# A minibinder against a PRC-barrel protein

The target is a PRC-barrel domain-containing protein from Hyphomicrobiales, and the sequence used may represent one domain of it. Its binding site consisted mostly of strands and loops, including the N-terminal segment, with a small contribution from a helix.

Target sequence: MQPPPSFIGSDQPAPEPWDAAEAEWLLGQYALVGVTWAFDDGDLVGQYHDQVILTDPVTGISVACEGRWKGEMLVLPPALSWFERAKPGEYRLRSTGETVTNPDVLSTWRIAMDGR

Starting binder, 94 residues: QKVYDFSSNWGKFSRKKQKTYKYKSNLTEEEQYEQAIKTHKKAYKNLGKKSLTEEEIEEIYEKLKKKVEKEKLDPFERQVLFHRLLSKKILENN

Structure prediction before any mutation:
């Protein structure tokens, strides 16, 4: 099974004003990230747990995956408000069967790929 | 301790609607390679790795680009493969 494609930056601006303090805070946080990649011929769904290693208003938010996807980097659009603080607890990732304890943030994305 | 089922389809766990990002790029294929390189260079610096000079990093990127261009892939698939190969270089300890 092929992994879903990562976002490879775009020339589009951030969807809202860039909050540098929030960007600095998000850097280094441990995230659960869910992505639905919407293509014309169907959706691909991925679930990841990862550390945020780059927050940039142009090149986006890069995360270094762990567990099932260790060694992969996922690049997300530069939308800081799409991350929210996670409640303490155990999080089960259905697609991989992994469990993550007390992640820092959650983020879920639907990325429409019709403008390649 | 609470146990949650994480899902990429958020609407069932939150009152917020799932947000959609419309991906669009006006970049040429060459500009997309340059953007991927720029992203990975920034990530490399943030990871605190200092084993490679900027010139050595550029040589690695050009080698990977040539490797990917030899594959019988469409342009989107080439970008995905290029990104994955770069990520492996950046995330591995020397």
């Amino acid at each position: 099974m092929q992994p879903p494609p990562s976002f490879i930056g775009s020339d589009q601006p951030a969807p809202e004003p860039w909050d540098a303090a929030e960007a600095e805070w998000l850097l280094g946080q441990y995230a659960l990230v869910g992505v639905t990649w919407a293509f014309d011929d169907g959706d691909l769904v991925g679930q990841y747990h990862d550390q945020v290693i780059l927050t940039d208003p142009v090149t986006g938010i890069s995360v270094a995956c762990e567990g099932r996807w260790k060694g992969e980097m996922l690049v997300l659009p530069p939308a800081l408000s799409w991350f929210e603080r996670a409640k303490p607890g155990e999080y089960r990732l259905r697609s991989t069967g992994e469990t993550v304890t007390n992640p820092d943030v959650l983020s879920t994305w639907r990325i429409a790929m019709d403008g390649r | 301790q609470k146990v949650y089922d994480f899902s990429s389809n958020w609407g069932k766990f939150s009152r917020k609607k799932q947000k959609t990002y419309k991906y669009k790029s006006n970049l040429t294929e060459e500009e997309q390679y340059e953007q991927a390189i720029k992203t990975h260079k920034k990530a490399y610096k943030n990871l605190g790795k200092k084993s490679l000079t900027e010139e050595e990093i550029e040589e690695i990127y050009e080698k990977l680009k040539k490797k990917v261009e030899k594959e019988k892939l469409d342009p989107f698939e080439r970008q995905v493969l290029f990104h994955r190969l770069l990520s492996k270089k950046i995330l591995e300890n020397n």

All structures were generated by a model, and the effects on binding were predicted from those interfaces rather than measured.

The starting binder met the target with two strands, helices 1 and 3, and several loops. Each variant was built on, and compared with, the best design so far, called the template. Target residues are labelled as such, and all others belong to the binder.

## Helix 1 and its surroundings

Taken as a whole, the variant with Gln35 to Lys, Ala36 to Asp and Leu91 to Gln was predicted to bind more tightly than the starting design. In helix 1, Gln35 had rested on target Gly9, whereas Lys35 hydrogen-bonded to the backbone of target Ser10. Lys35 and Asp36 both lay against target Phe7. In helix 3, Gln91 kept only target Gly71 from the leucine's broader patch. A closer fit to the target's N-terminal segment may have helped, though no mutation was tested alone. This variant became the template.

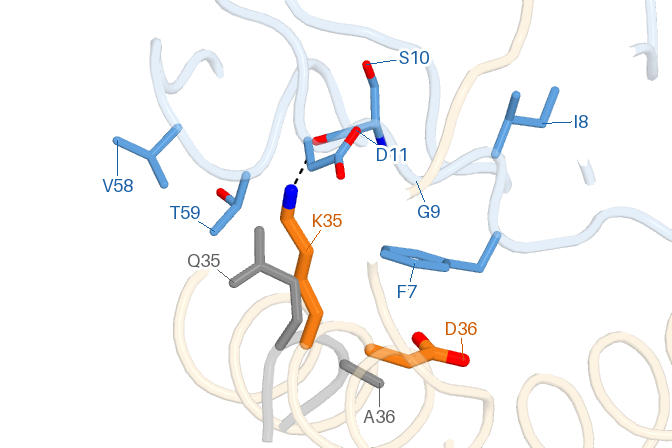
Gln35 to Lys and Ala36 to Asp near target Phe7, Gly9 and Ser10, with old side chains gray, new ones orange and target residues blue. The close-ups each come from a single predicted structure, whose polar contacts are dashed; the discussion ignores those that don't recur across predictions.

Following Trp10 to Thr, Lys16 to Asn and Lys35 to Met, the complex showed improved predicted binding. In the loop after strand 1, Thr10 gave up the tryptophan's packing on target Leu106 and Thr108, and Asn16 had no lasting contact. Met35 lost the lysine's hydrogen bond and only grazed target Thr59, while Leu27 gained contact with target Ser10. These mostly lost contacts did not explain the improvement. All three mutations were carried into the new template.

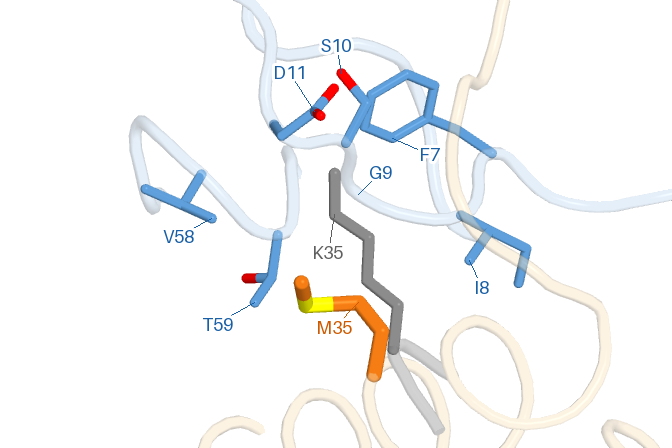
Lys35 to Met beside target Phe7, Ser10 and Thr59.

Met35 to Lys, His40 to Phe and His83 to Gln together seemed to diminish predicted affinity. Lys35 regained its bond to target Ser10, and Phe40 lay on target Met73 as the histidine had. In helix 3, His83 had packed against that methionine and hydrogen-bonded to its backbone, but Gln83 bonded to target Ser6 and the Phe7 backbone instead. Losing the ring's hold on the methionine may have outweighed the new bonds.

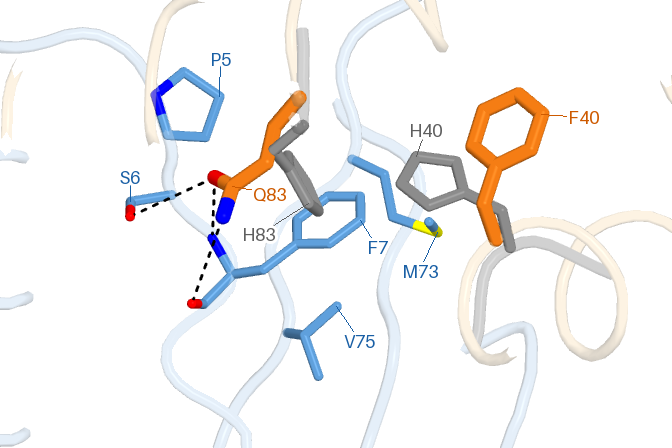
His83 to Gln and His40 to Phe around target Ser6, Phe7 and Met73.

## Strand 2 and the helical face

The variant with Tyr21 to Arg, Glu77 to Met and Gln91 to Glu was expected to lose much of the template's affinity. No reliable bound arrangement emerged. In the template, Tyr21 of strand 2 had nestled among target Pro15, Pro77, Trp82 and Trp109, while positions 77 and 91 contributed little contact. Prolines and tryptophans pack well against an aromatic ring, so a charged, flexible replacement was the likeliest cause.

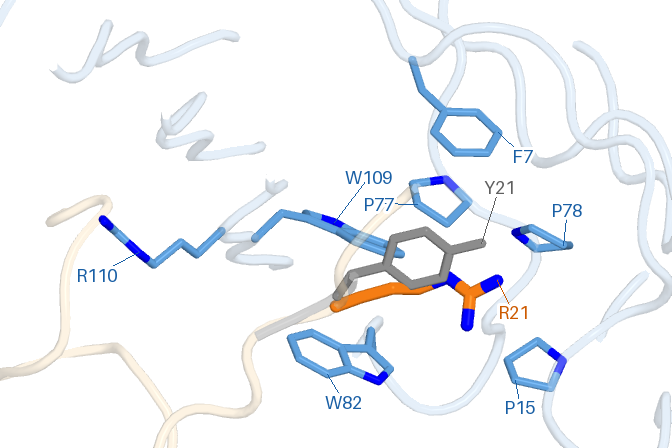
Tyr21 to Arg with target Pro15, Pro77, Trp82 and Trp109.

Judged against the template, Lys17 to Ile, Lys42 to Pro and Asn46 to Leu conferred greatly diminished predicted binding. Pro42 lost the lysine's packing on target Leu54 and its salt bridge to target Asp56, and proline also tends to disrupt helices. Leu46 touched target Ile53 but could not reproduce the asparagine's hydrogen bond to its backbone. Ile17 made no stable contact. The binder shifted, and Tyr23 lost its backbone pairing with target Ala112.

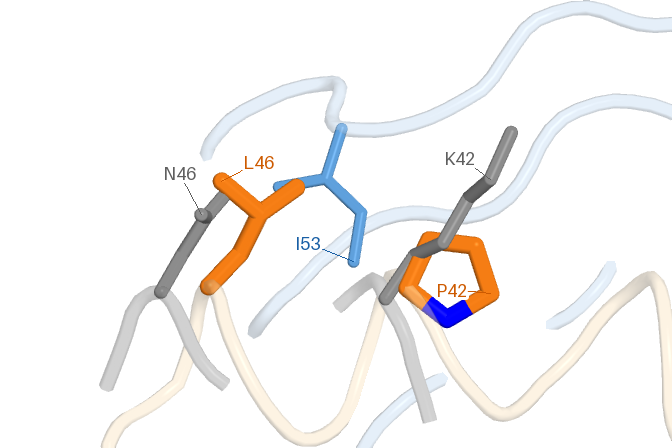
Asn46 to Leu and Lys42 to Pro near target Ile53, with the old binder superimposed on the new pose.

For the variant with Tyr23 to Arg, Asp36 to Asn and Glu77 to Ser, computed binding was weaker than the template's. Arg23 kept the backbone bond to target Ala112 but traded the tyrosine's packing on target Ile111 for contact with target Met113 and a bond to the target Ile8 backbone. Positions 36 and 77 had no persistent contacts before or after, which suggested that the tyrosine ring suited this nonpolar surface better.

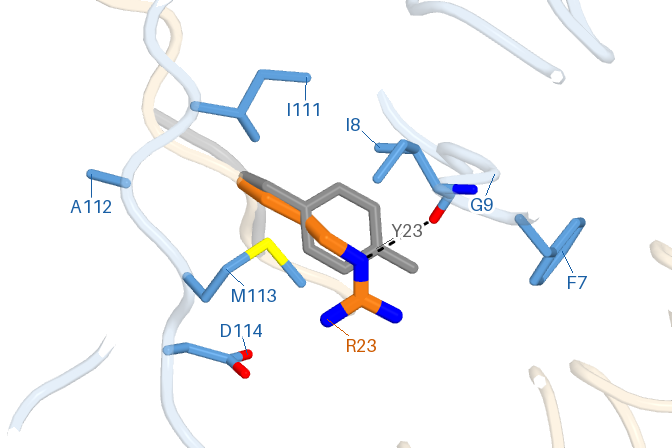
Tyr23 to Arg beside target Ile8, Ile111, Ala112 and Met113.

## Strand 1 and helix 3

As a set, Tyr4 to Asn, Lys24 to Asp and Lys42 to Arg were predicted to make the binder hold less tightly. Asn4 preserved strand 1's backbone bonds to target Glu90 and Arg92 and its contact with target Tyr91. Arg42 kept the salt bridge to target Asp56, and position 24 remained peripheral. The mutated sites offered no clear explanation, although elsewhere Ser8 lost target Gly34 and Tyr21 lost target Trp109.

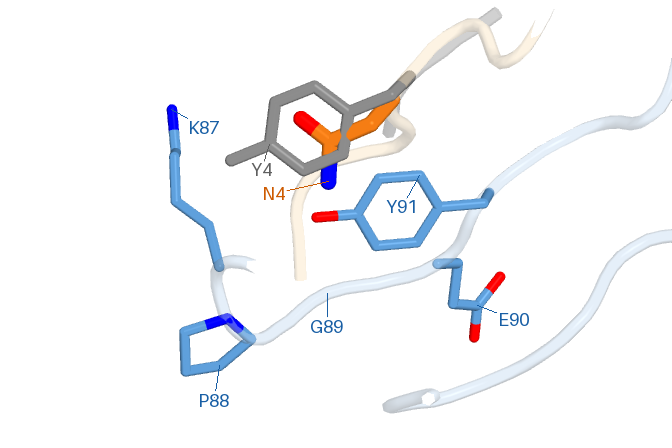
Tyr4 to Asn beside target Glu90 and Tyr91.

After Asp5 to Trp, Asn26 to Ser and Arg84 to Trp, the complex showed severely impaired predicted binding. The model could not place the binder with confidence. Asp5 had formed a salt bridge with target Arg92, and Arg84 another with target Glu72, while Asn26 had only skimmed target Asp11. Replacing both charges with bulky neutral rings plausibly accounted for the loss.

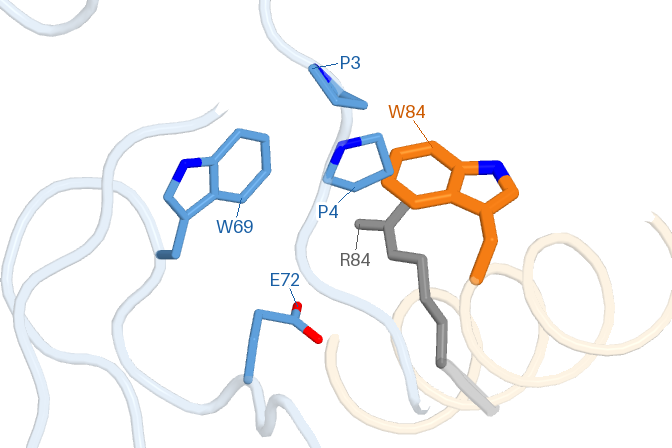
Arg84 to Trp near target Pro3, Pro4, Trp69 and Glu72.

Asp5 to Glu, Ser8 to Asn and Ala43 to Lys appeared to reduce predicted affinity sharply. The longer Glu5 paired with target Arg94 instead of Arg92. Asn8 stayed on target Gly34 and added hydrogen bonds to target Gln47 and the backbones of target Val35 and Gly46. However, Lys43 lost the alanine's packing on target Ile53 and Leu54, the binder moved, and Thr39 and His40 also lost contacts. A long, charged side chain probably fitted poorly against that hydrophobic patch.

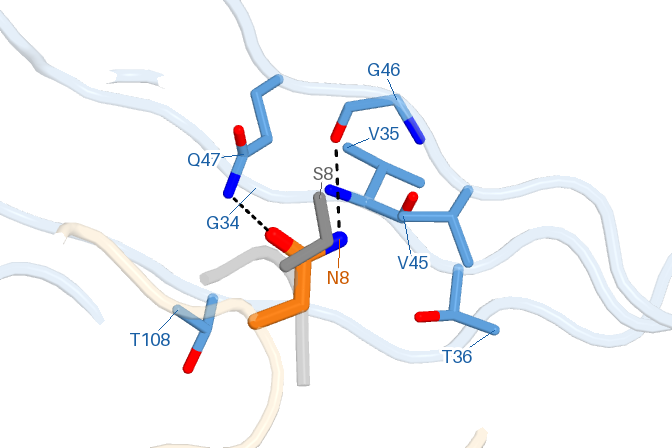
Ser8 to Asn among target Gly34, Val35, Gly46 and Gln47.

The variant with Val3 to Thr, Lys67 to Leu and His83 to Gln was predicted to lose a great deal of affinity. Val3 had packed on target Arg92, whereas the more polar Thr3 merely brushed target Glu90. Gln83 kept target Ser6 but again let go of target Met73. Position 67, in helix 2, had no regular target contact either way, so any effect there was probably on the binder's fold.

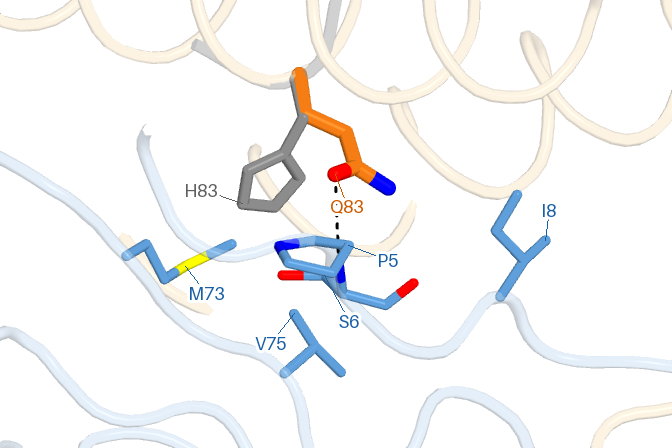
His83 to Gln with target Ser6, Ile8 and Met73.

Relative to the template, Tyr4 to Met, Thr10 to Ile and Ser14 to Phe conferred essentially no change in predicted binding. Met4 retained the backbone pairing and contact with target Tyr91, and also reached target Gly89, although Lys2 lost its backbone bond to target Glu90. Loop positions 10 and 14 still did not engage the target. A flexible hydrophobic side chain thus seemed an adequate substitute at position 4, but the template was kept.

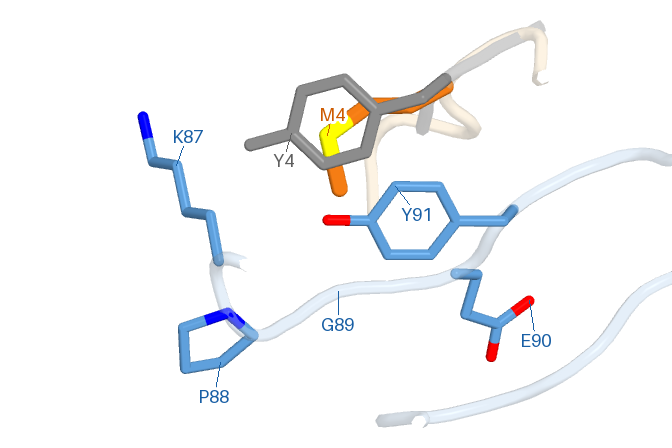
Tyr4 to Met alongside target Gly89, Glu90 and Tyr91.

In the variant with Ser25 to Thr, Met35 to Lys and His83 to Gln, modelled binding was weaker than in the template. Thr25 and Lys35 made only glancing contact with the target's N-terminal segment, and Leu27 lost target Ser10. Gln83 lay against target Ser6 and Phe7 rather than Met73. That repeated loss pointed toward a preference for histidine, though the glutamine was never tested alone.

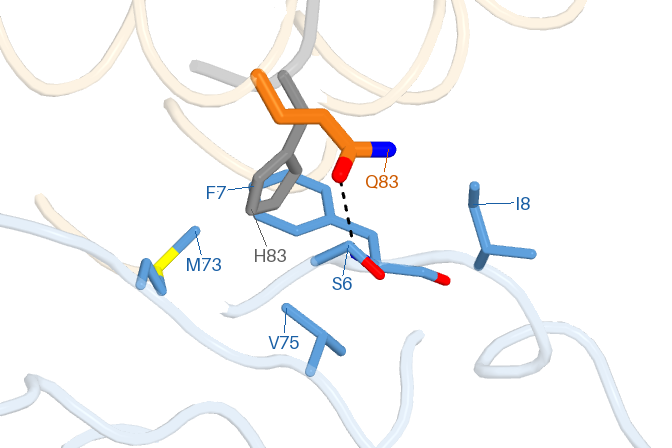
His83 to Gln near target Ser6, Phe7 and Met73.

## Hydrophobic patches under the strands and helix 1

Taken together, Tyr4 to Glu, Phe6 to Val and Tyr21 to Glu were predicted to leave the binder far less tightly bound. Glu4 lost both strand pairing and packing. Phe6 had covered target Leu32, Val33, Gly34 and Gln47, but the smaller Val6 packed only on target Tyr91. Glu21 made backbone bonds to target Arg110 and Ala112 yet left the proline and tryptophan pocket empty. The binder shifted, suggesting that the remaining backbone bonds could not make up for the missing rings.

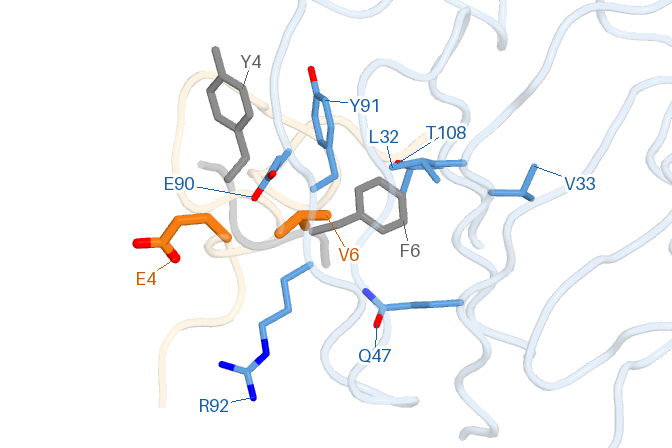
Phe6 to Val and Tyr4 to Glu with target Leu32, Val33, Gln47, Glu90 and Tyr91.

With Tyr4 to Ile, Lys22 to Tyr and Ala43 to Asn, the complex showed greatly impaired predicted binding. Ile4 kept the tyrosine's contacts, and Tyr22 added packing on target Ala112. Asn43 remained on target Ile53 and Leu54, reached target Met73 and hydrogen-bonded to target Ser62, while Thr39 lost target Thr59. The contacts did not account for so large a drop, but a bigger, polar residue at position 43 may have crowded helix 1.

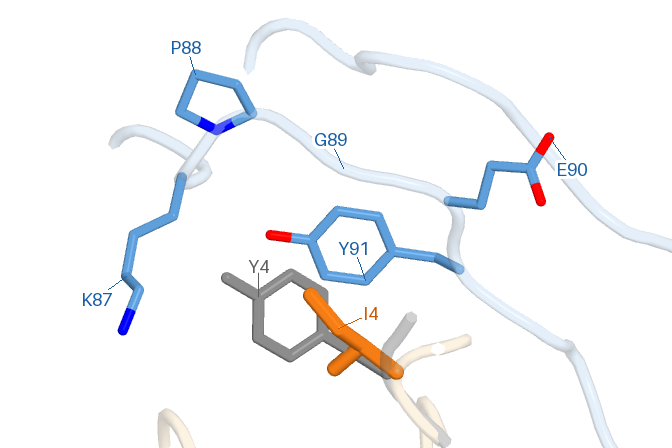
Tyr4 to Ile next to target Glu90 and Tyr91.

Ser25 to Ala, Leu27 to Val and Lys42 to Phe seemed to cut predicted affinity drastically. No dependable model of the complex was obtained. Ser25 had hardly touched the target, but Leu27 had rested on target Gly9 and Ser10, which a shorter valine might not reach. Phe42 could not supply the lysine's salt bridge to target Asp56. Either change may have contributed.

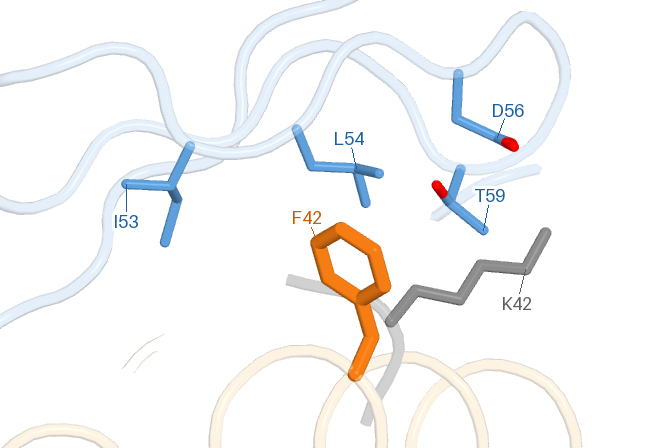
Lys42 to Phe near target Leu54 and Asp56, with the variant overlaid on the template's pose.

The variant with Tyr21 to Pro, Ala43 to Asp and His83 to Tyr was expected to lose affinity heavily. Its position on the target was unresolved, so the reasons could only be inferred. Proline lacks both the aromatic ring and the backbone NH used in strand pairing. Asp43 would bring a charge to target Ile53 and Leu54, and Tyr83 might be too long to copy the histidine's bond to the target Met73 backbone.

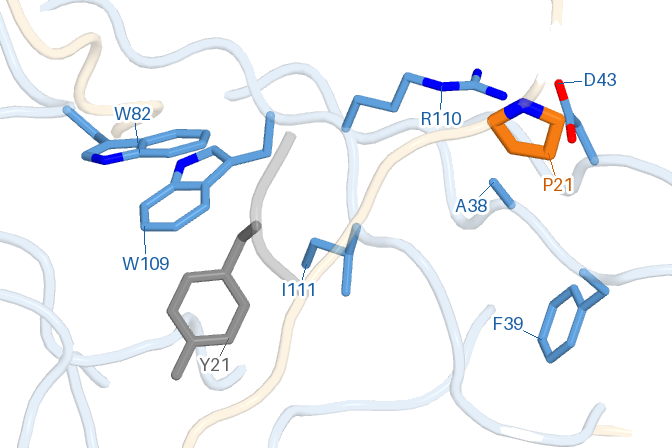
Tyr21 to Pro near target Trp82, Trp109 and Arg110, with the variant overlaid on the template's pose.

Compared with the template, Asp5 to Asn, Lys22 to Glu and Tyr23 to Ile conferred diminished predicted binding. The neutral Asn5 lost the salt bridge to target Arg92, and Glu22 only grazed target Ala112. Ile23 still packed on target Ile111 but no longer paired with the target Ala112 backbone. Both strands had therefore lost a polar link, which may explain the decline.

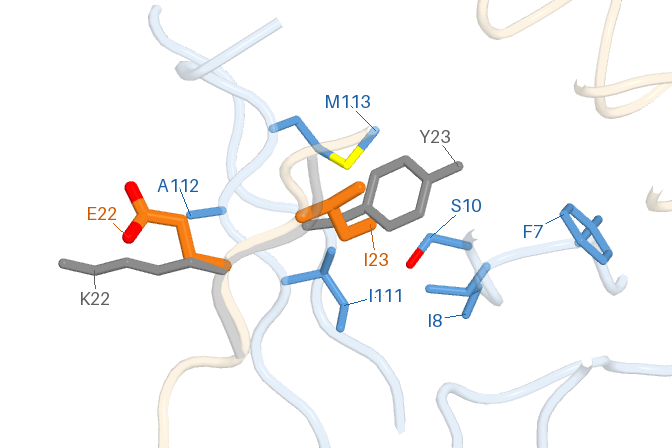
Tyr23 to Ile and Lys22 to Glu beside target Ile111, Ala112 and Met113.

## The interface as a whole

The best design was the second variant, which differed from the start by Trp10 to Thr, Lys16 to Asn, Gln35 to Met, Ala36 to Asp and Leu91 to Gln. It was predicted to bind far better than the starting design, with a confidently modelled interface.

Final sequence: QKVYDFSSNTGKFSRNKQKTYKYKSNLTEEEQYEMDIKTHKKAYKNLGKKSLTEEEIEEIYEKLKKKVEKEKLDPFERQVLFHRLLSKKIQENN

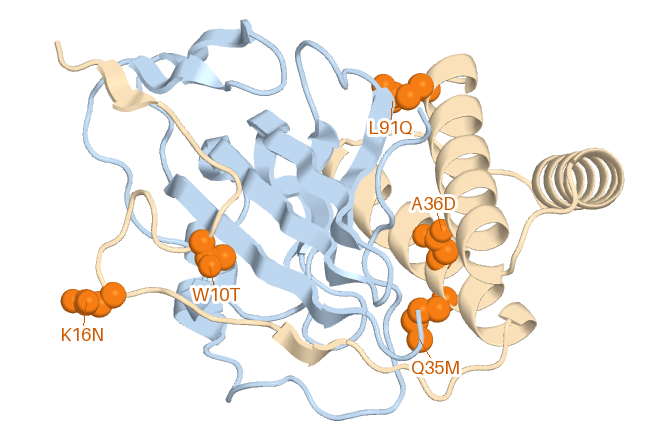
The whole final complex, with the target pale blue, the binder pale orange and side chains that differ from the start shown as orange spheres.

Because mutations always came in groups, the preferences at individual positions remained inferences. The predictions favored two strands paired with the target backbone, one at target Glu90 and Arg92 and the other at target Arg110 and Ala112. They favored aromatic side chains along them: Phe6 over target Leu32 to Gly34, Tyr21 in the proline and tryptophan pocket, and Tyr23 on target Ile111. Position 4 accepted tyrosine or methionine, and position 10 did not need to touch the target.

On the helices, the predictions favored a small Ala43 against target Ile53 and Leu54, Asn46 bonded to the target Ile53 backbone, and His83 holding target Met73. They also favored keeping the salt bridges from Asp5 to target Arg92, Lys42 to target Asp56 and Arg84 to target Glu72. The changes to avoid were prolines in helix 1 or strand 2, charges in place of the aromatic rings, larger polar residues at position 43, and new hydrogen bonds gained at the cost of existing packing.